Designing a minibinder against an acyltransferase from Rhodococcus

Target, an acyltransferase from Rhodococcus (possibly one domain of it): MNVSRCSVSPGVWFGSRRVSIGAGTFINYDCMFNTAAQISIGSNCDIGMGALFITGSHEMNHHTRRAGAAIASPIIVSDGVWIGARVTILPGTVIGRGAVIGAGAVVRGEVEPNAVYAGVPATKIRDLSCL

Starting minibinder: GKEREELAKELRELISKFLKAIEKAEDDEEFEKFLEKLRKAFEKLAKKYGEKEEFKGYESGYEMMDEVRMENPELMKLFMELKSKVAARLMASQ

Structure prediction before any mutation:
């Protein structure tokens, strides 16, 4: 786990050492990192309180036990990203440089750099300047 | 204020409606239609209230809706339940 020169607030939970956090990044209160796979967070990010990172899941199975074989997909958050409070980030999510994620969102898939995403599920609501 | 109370009522109705609707989306095609309706419903509220004087200063109508949910514990509980169900279905469809 590589967390040099970042700030981690009280109540943050890491499931294992499969987390890397770049310099200058701030992790606010009560964030939770489910680390069935690697979670990589770049430099100079701001992660809002209560954000939830999920890398583990299961295949859908028969009705007698819906949770089937365990699967895991990593999460990548690039540099300069701002994640709002209580955002849920699903397995396999990749968040591009300088993106902003609105509070309360559920994020999956690829998030474009320098864009604002919001909602449940999160969708792009506008572009941001990289100036 | 009065606009916050109105938004709280609309959010409660919207979230409750979609909590029932998600149970009726039996396959992936129905679920995708559910997601589009949900997105449009929240977008409509965000636009409706995002320009109101009481809510000036928010980055977007979504931040405004989040603050109203935080002020209303019952409403936040309903929202977290909806998020949990949506997230679970999204993870299951991978």
């Amino acid at each position: 786990m590589n967390v040099s020169r970042c700030s981690v607030s009280p109540g943050v939970w890491f499931g294992s050492r499969r987390v890397s956090i770049g310099a200058g990044t701030f992790i606010n209160y009560d964030c939770m990192f489910n680390t069935a796979a690697q979670i990589s967070i770049g430099s100079n990010c701001d992660i809002g309180m209560g954000a939830l990172f999920i890398t583990g899941s299961h295949e859908m199975n028969h009705h007698t036990r819906r949770a089937g074989a365990a699967i895991a997909s990593p999460i990548i958050v690039s540099d300069g990203v701002w994640i709002g409070a209580r955002v849920t980030i699903l397995p396999g999510t990749v968040i591009g440089r300088g993106a902003v994620i609105g509070a309360g969102a559920v994020v999956r898939g690829e998030v474009e750099p320098n864009a604002v995403y919001a909602g449940v599920p999160a969708t792009k609501i506008r572009d941001l300047s990289c100036l | 204020g009065k606009e916050r109370e109105e938004l709280a009522k609309e959010l409660r109705e919207l979230i409750s409606k979609f909590l029932k609707a998600i149970e009726k989306a039996e396959d992936d095609e129905e679920f995708e239609k559910f997601l589009e309706k949900l997105r449009k419903a929240f977008e409509k509220l965000a636009k409706k209230y995002g320009e109101k004087e009481e809510f000036k200063g928010y980055e977007s109508g979504y931040e405004m809706m989040d603050e109203v949910r935080m002020e209303n514990p019952e409403l936040m509980k309903l929202f977290m339940e909806l998020k949990s169900k949506v997230a679970a279905r999204l993870m299951a469809s991978q």

Every structure and every verdict on binding below is computed; none has been measured in a laboratory.

1. Can you tell me whether p.Glu32Asp + p.Glu59Asp + p.Gln94Ser is predicted to improve or worsen binding to the target? It worsens it, by a large margin, and the starting design stays the best so far. Look first at the binder's Glu59, on helix 3, which forms a salt bridge with the target's Arg126. Glu32, on helix 2, only grazes the target's Arg108, and Gln94, in the terminal loop, has no steady contact. With all three edits, the model finds no docking it can trust. Aspartate keeps the negative charge but is shorter than glutamate, so the bridge at 59 may be harder to reach. That is an inference, and since the edits came together, none can be blamed alone.

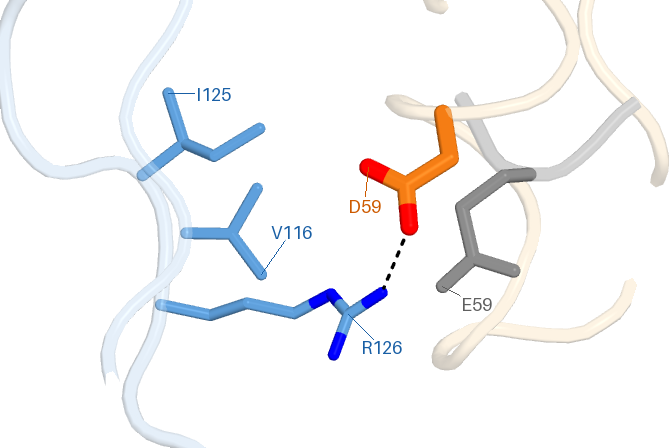
Close-up of p.Glu59Asp with the target's Val116, Ile125 and Arg126; the old side chain is gray, the new one orange and the target's residues blue. These views use one predicted model apiece and draw its polar contacts as dashes; some don't hold up in repeat predictions, and the text doesn't count them.

2. What verdict would you give p.Arg39Gln + p.Phe42Gln + p.Asp66Phe for binding the target? Favourable: predicted binding goes up, plainly, and all three edits are carried forward. On helix 2, Gln39 still rests against the target's Thr123, as Arg39 did. Phe42 had no steady partner, whereas Gln42 lies against Val120 and its side chain hydrogen-bonds to that residue's backbone. On helix 3, Asp66 gives up a salt bridge with Arg86, and Phe66 instead covers Ala85, Ala103 and Gly104. A broad aromatic ring plausibly suits those small residues better than a charge does. Elsewhere, the binder's Leu38 loses its contact with Val120 and Phe79 its contact with Gly104. The three edits share the credit, because nothing here separates them.

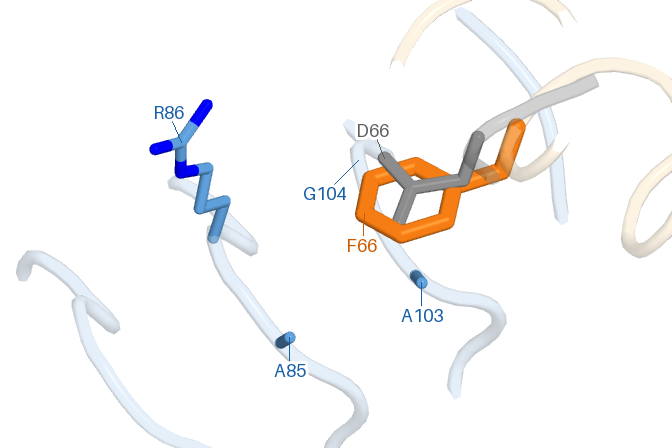
Close-up of p.Asp66Phe with the target's Ala85, Arg86, Ala103 and Gly104.

3. Can p.Leu90Glu be regarded as beneficial for engagement of the target? No, it is predicted to be strongly detrimental, and the best design so far is unchanged. Leu90 of the binder sits on helix 4, against the target's own Leu90 and Arg108. Once glutamate replaces it, no dependable docking is predicted. The likely reason is that a charged side chain is a poor partner for the target's oily Leu90. Notice that a negative charge near the positive Arg108 does not rescue the design.

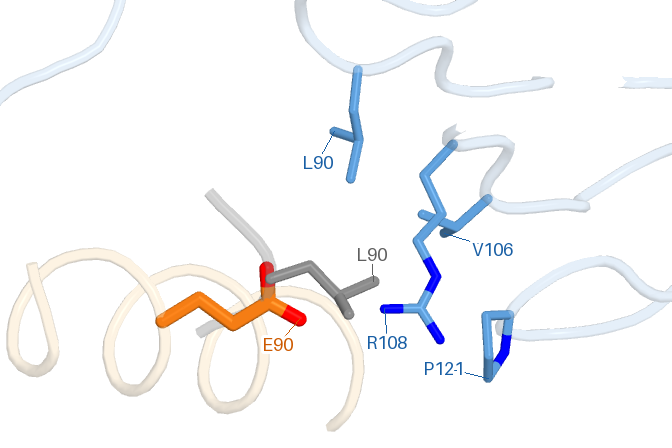
Close-up of p.Leu90Glu, laid onto the earlier design's pose, with the target's Leu90, Val106, Arg108 and Pro121.

4. Can you tell me whether p.Leu90Arg is predicted to improve or worsen binding to the target? It worsens it, again by a large margin, and the edit is dropped. The position is the same, and so is what is at stake: the binder's leucine against the target's Leu90 and Arg108. Arginine carries the opposite charge to glutamate, yet the predicted docking is lost just the same. Taken together, the two rounds suggest that the trouble is charge of either sign where an oily side chain had been, and not one sign in particular.

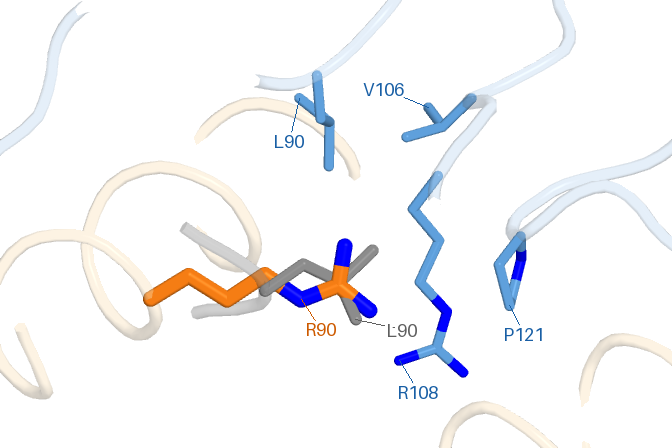
Close-up of p.Leu90Arg, laid onto the earlier design's pose, with the target's Leu90, Val106, Arg108 and Pro121.

5. What verdict would you give p.Lys83Phe for binding the target? Unfavourable: predicted binding goes down, and far down, so lysine stays. Lys83 is on helix 4, where its side chain hydrogen-bonds to the backbone of the target's Arg86 and Gly104 while also lying along Val106. Phenylalanine could offer oily contact, but its side chain cannot form hydrogen bonds of that kind. Losing them is the probable cause, for the model no longer places the binder with any assurance.

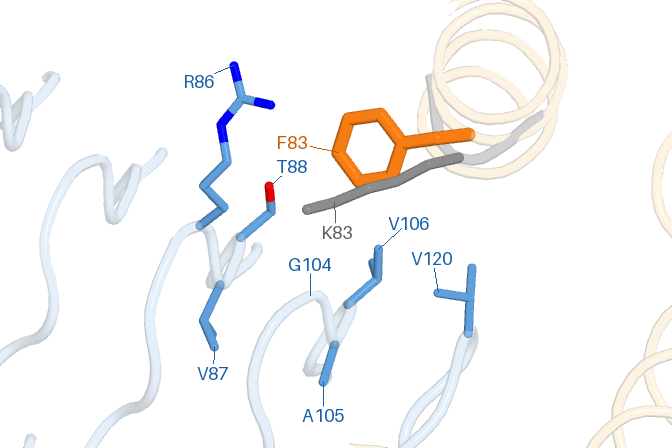
Close-up of p.Lys83Phe with the target's Arg86, Val87, Thr88, Gly104, Ala105, Val106 and Val120.

6. Can p.Glu32Leu be regarded as beneficial for engagement of the target? No, it is predicted to be detrimental, and heavily so; the best design so far keeps its glutamate. This one should puzzle you. In that design Glu32, on helix 2, has no steady contact with the target at all, yet with leucine there the predicted docking falls apart. The contacts do not explain it. What we can say is that a residue without a visible partner is not necessarily free to change.

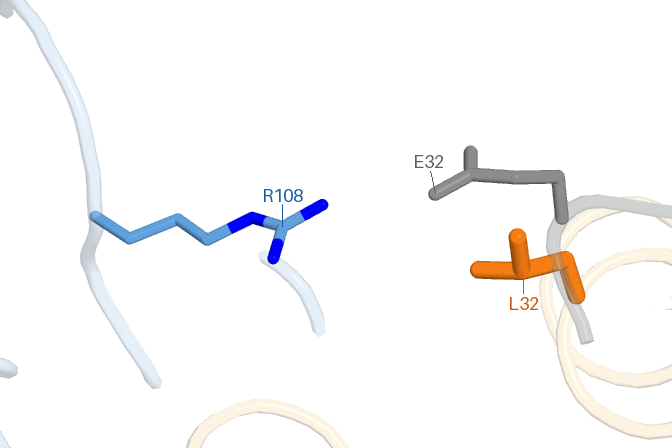
Close-up of p.Glu32Leu with the target's Arg108.

7. Can you tell me whether p.Val86Trp is predicted to improve or worsen binding to the target? It worsens it, by a wide margin, and valine remains. Val86 of the binder lies on helix 4 and touches the target's Val120, one small oily side chain against another. Tryptophan is oily too, but far larger, and with it no credible placement emerges. A reasonable inference is that there is too little room here for such bulk.

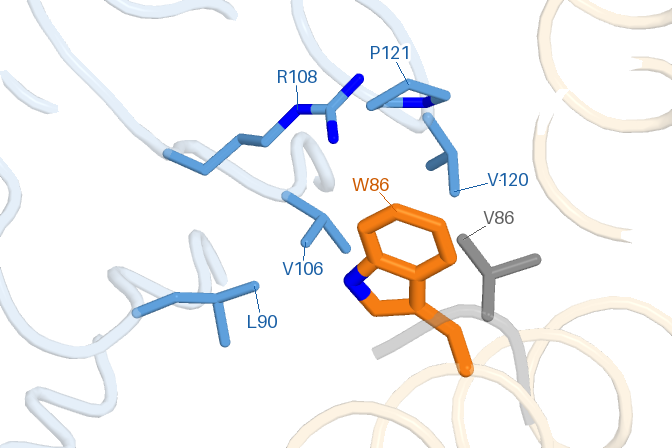
Close-up of p.Val86Trp, laid onto the earlier design's pose, with the target's Leu90, Val106, Arg108, Val120 and Pro121.

8. What verdict would you give p.Leu35Met + p.Phe66Leu + p.Met70Leu for binding the target? Unfavourable: predicted binding drops sharply, and none of the three is kept. Before the edits, Leu35 on helix 2 meets the target's Pro121. On helix 3, Phe66 covers Ala85, Ala103 and Gly104, while Met70 lies against Arg86. Every replacement is still oily, yet the model loses its grip on the complex. Perhaps shape matters here as well as oiliness, but this round cannot say which of the three edits does the harm.

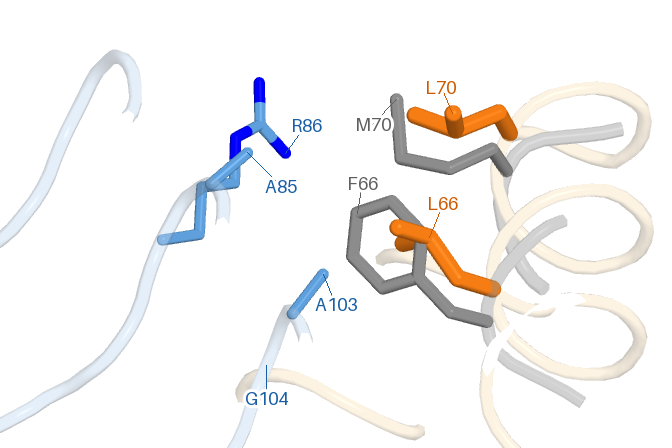
Close-up of p.Phe66Leu and p.Met70Leu with the target's Ala85, Arg86, Ala103 and Gly104.

9. Can p.Tyr62Met be regarded as beneficial for engagement of the target? No, it is predicted to be detrimental, again by a large step, and tyrosine stays. Tyr62, on helix 3, spans three target residues: Ala118, Gly119 and Ile125. Methionine is oily and flexible but has no aromatic ring, and with it the docking is no longer predicted reliably. The loss of that broad, flat ring is the likeliest reason.

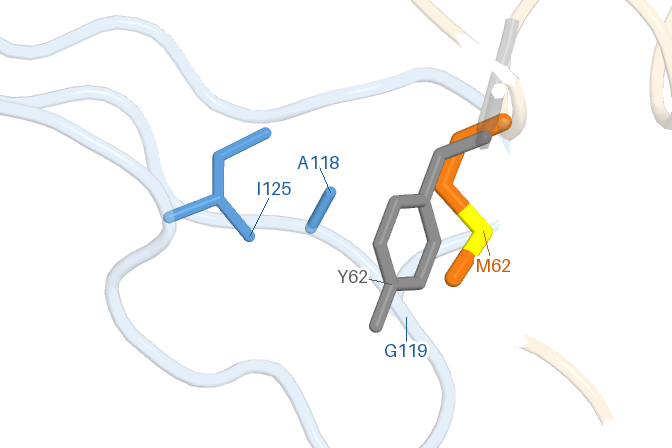
Close-up of p.Tyr62Met with the target's Ala118, Gly119 and Ile125.

10. Can you tell me whether p.Glu43Met is predicted to improve or worsen binding to the target? It improves it, plainly, and Met43 joins the best design so far. Residue 43 is on helix 2 and only brushes the target's Thr123, before and after alike. The visible changes are in its neighbours. Gln39 exchanges its contact with Thr123 for a side-chain hydrogen bond to the backbone of Pro121, Tyr58 comes to rest on Ile125, and Glu59 on Val116. The gain may therefore come indirectly, through a small resettling of the binder, though the contacts cannot prove it.

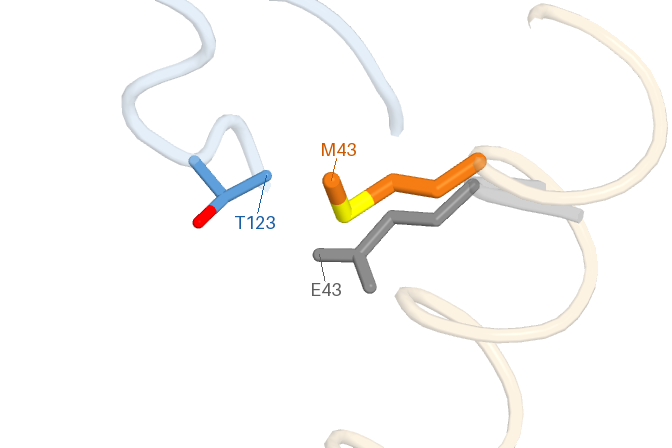
Close-up of p.Glu43Met with the target's Thr123.

11. What verdict would you give p.Met91Ala for binding the target? Unfavourable: predicted binding goes far down, and methionine is retained. Met91, near the end of helix 4, reaches the target's Ile54, Leu90 and Pro91. Alanine is too short to replace that oily cover; what remains is a hydrogen bond from the binder's own backbone at 91 to Ser57. Other contacts fade too: Gln39 loses its hydrogen bond to Pro121 and returns to Thr123, Tyr58 leaves Ile125, and the backbone of Phe55 lets go of Arg126. Lost oily surface at 91 is the simplest explanation.

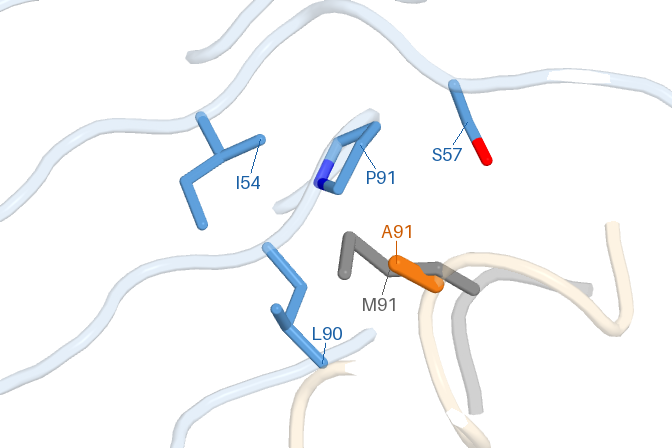
Close-up of p.Met91Ala with the target's Ile54, Ser57, Leu90 and Pro91.

12. Can p.Ala87Glu be regarded as beneficial for engagement of the target? No, it is predicted to be detrimental, plainly though not drastically, and alanine stays. Ala87, on helix 4, merely skims the target's Leu90 and Val106. Glutamate does more on paper: it hydrogen-bonds to Thr88 and lies against both Thr88 and Val106. The one listed loss is elsewhere, where Glu59 no longer rests on Arg126. Perhaps a charge sits badly beside oily Val106, but the contacts alone do not account for the result. More contacts need not mean better predicted binding.

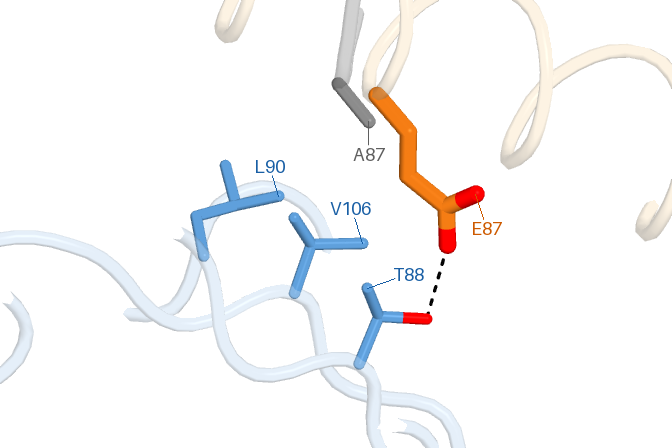
Close-up of p.Ala87Glu with the target's Thr88, Leu90 and Val106.

13. Can you tell me whether p.Gln42Leu is predicted to improve or worsen binding to the target? It worsens it, greatly, and Gln42 is kept. On helix 2, this glutamine lies against the target's Val120 and its side chain hydrogen-bonds to the backbone there. Leucine is of similar size but cannot make that bond, and the predicted docking does not survive the exchange. The inference is that polarity, more than bulk, is what counts at this position.

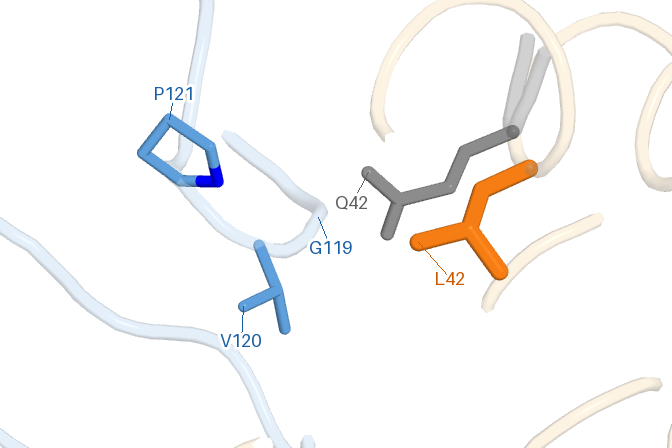
Close-up of p.Gln42Leu with the target's Gly119, Val120 and Pro121.

14. What verdict would you give p.Gln39Trp for binding the target? Unfavourable: predicted binding falls steeply, and the edit is set aside. Gln39, one helical turn before Met43, touches the target's Pro121 and hydrogen-bonds to its backbone through the side chain. Tryptophan brings a large, mostly oily ring system in place of a compact polar group, and no trustworthy docking follows. The loss of that polar group is a plausible cause.

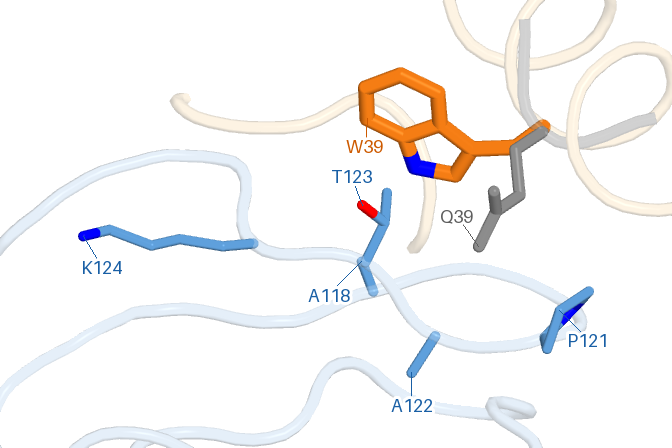
Close-up of p.Gln39Trp, laid onto the earlier design's pose, with the target's Ala118, Pro121, Ala122, Thr123 and Lys124.

15. Can p.Arg69Met be regarded as beneficial for engagement of the target? Yes, it is predicted to be beneficial, by a plain margin, and Met69 is carried forward. Arg69, on helix 3, only skirts the target's Ala103 and Gly104, and Met69 has no steady contact at all. Elsewhere Phe79 gains Gly104, while the backbone of Phe55 loses its hydrogen bond to Arg126 and Glu59 its packing there. That is a mixed account, and it does not explain the gain. It does suggest that the arginine was not needed for the predicted binding.

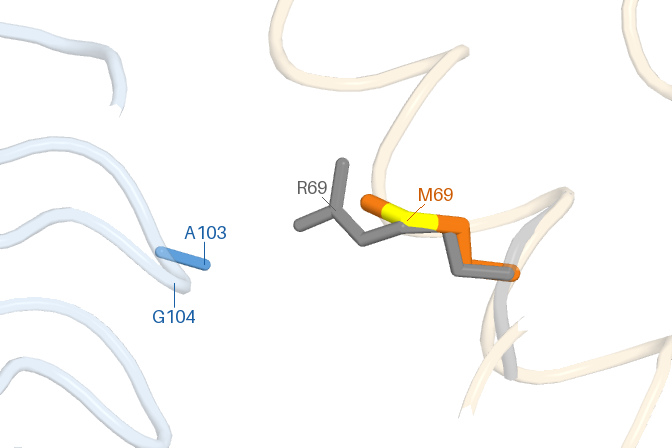
Close-up of p.Arg69Met with the target's Ala103 and Gly104.

16. Can you tell me whether p.Leu35Trp is predicted to improve or worsen binding to the target? It worsens it, plainly, and leucine stays. Here is another puzzle, because Trp35 still meets the target's Pro121, as Leu35 did from helix 2. Contacts are even gained: Glu32 forms a salt bridge with Arg108, and Leu38 touches Val120 and Pro121. Nothing in that list accounts for the decline. Tryptophan's extra bulk may carry a cost that the contacts do not show.

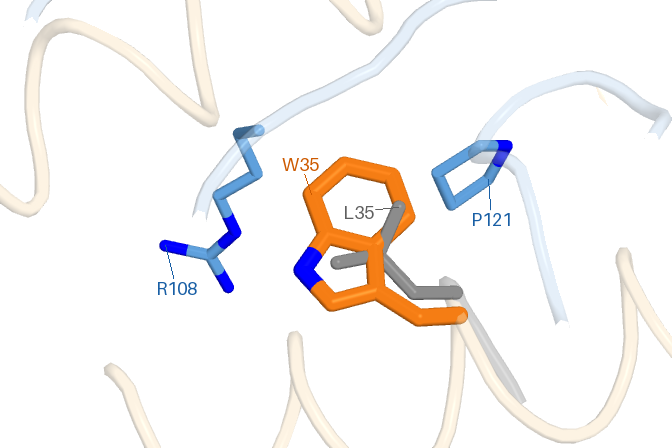
Close-up of p.Leu35Trp with the target's Arg108 and Pro121.

17. What verdict would you give p.Gln39Leu for binding the target? Unfavourable: predicted binding goes down, plainly, though less severely than with tryptophan. In the best design so far, Gln39 lies against the target's Pro121; Leu39 shifts to Thr123. Tyr58 then loses Ile125, and Glu59 loses Val116. Leucine and tryptophan differ greatly in size, but both replace a polar amide with a mostly oily side chain. That shared change is the likelier reason, and glutamine is kept.

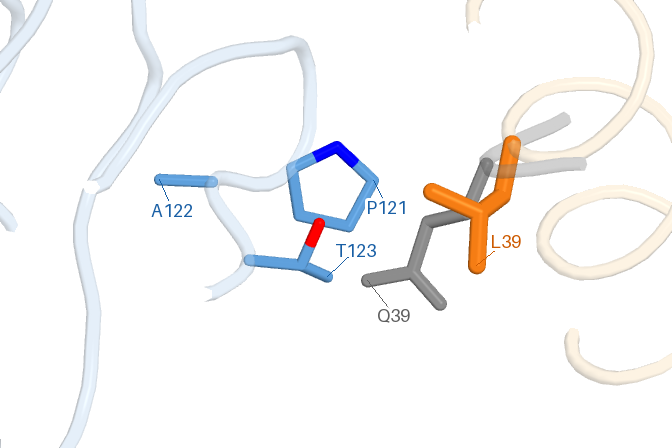
Close-up of p.Gln39Leu with the target's Pro121, Ala122 and Thr123.

18. Can p.Phe66Ile be regarded as beneficial for engagement of the target? No, it is predicted to be detrimental, by a plain margin, and phenylalanine stays. From helix 3, Phe66 covers the target's Arg86, Ala103 and Gly104. Isoleucine, smaller and without a ring, holds only Ala103, and Glu59 also loses Val116. The narrower cover is the probable reason. Here the edit stands alone, so the preference for phenylalanine over isoleucine is clearer than anything the earlier combined round could show.

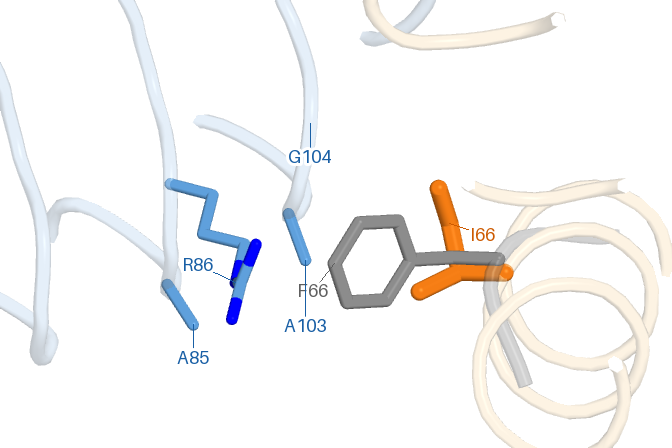
Close-up of p.Phe66Ile with the target's Ala85, Arg86, Ala103 and Gly104.

19. Can you tell me whether p.Val86Arg is predicted to improve or worsen binding to the target? It worsens it, by a large margin, and Val86 is retained. The small valine on helix 4 again gives up its place against the target's Val120, and again no convincing docking is predicted. Arginine is charged and tryptophan is not, but both are much larger than valine. Size is therefore the reason that fits both failures, though arginine's charge may add to the difficulty.

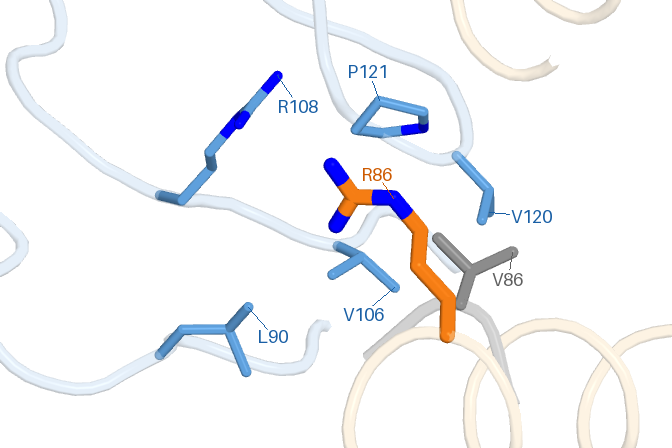
Close-up of p.Val86Arg, laid onto the earlier design's pose, with the target's Leu90, Val106, Arg108, Val120 and Pro121.

So which design comes out best overall? It is the one reached with p.Arg69Met, which also carries p.Arg39Gln, p.Phe42Gln, p.Asp66Phe and p.Glu43Met. It is predicted to bind far better than the starting design, and its modelled interface is confident.

Best design overall: GKEREELAKELRELISKFLKAIEKAEDDEEFEKFLEKLQKAQMKLAKKYGEKEEFKGYESGYEMMFEVMMENPELMKLFMELKSKVAARLMASQ

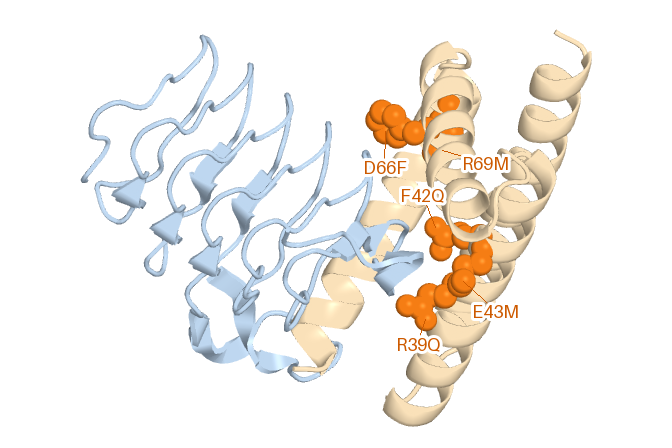
The whole final complex, with the target pale blue, the binder pale orange and the side chains that differ from the start shown as orange spheres.

What, then, does this target want from a binder? On helix 4, the predictions favor oily side chains at 90 and 91, where leucine and methionine meet the target's Leu90 and its surroundings; avoid charge at 90 and avoid trimming 91 to alanine. They favor a small valine at 86, facing Val120, and a lysine at 83, which reaches the backbone of Arg86 and Gly104. They also favor leaving Ala87 alone, since the contacts glutamate adds there do not help.

On helix 3, they favor aromatic rings: tyrosine at 62 over Ala118, Gly119 and Ile125, and phenylalanine at 66 over Arg86, Ala103 and Gly104. Glu59 bridges to Arg126 and is worth keeping, although its shortening was tried only alongside other edits. Methionine at 69 is favored over arginine, for reasons the contacts leave open.

On helix 2, they favor glutamine at 39 and 42, beside Pro121 and Val120, over the oily replacements tried. Leucine at 35 is favored over tryptophan, while the case against methionine there rests on a combined round. Methionine at 43 is favored over glutamate, perhaps through its neighbours, and Glu32 is favored over leucine, even though its role is unclear.

The broader lesson the predictions favor is to match each side chain to its spot: oily where the target is oily, polar where its backbone can be reached, and no larger than the space seems to allow.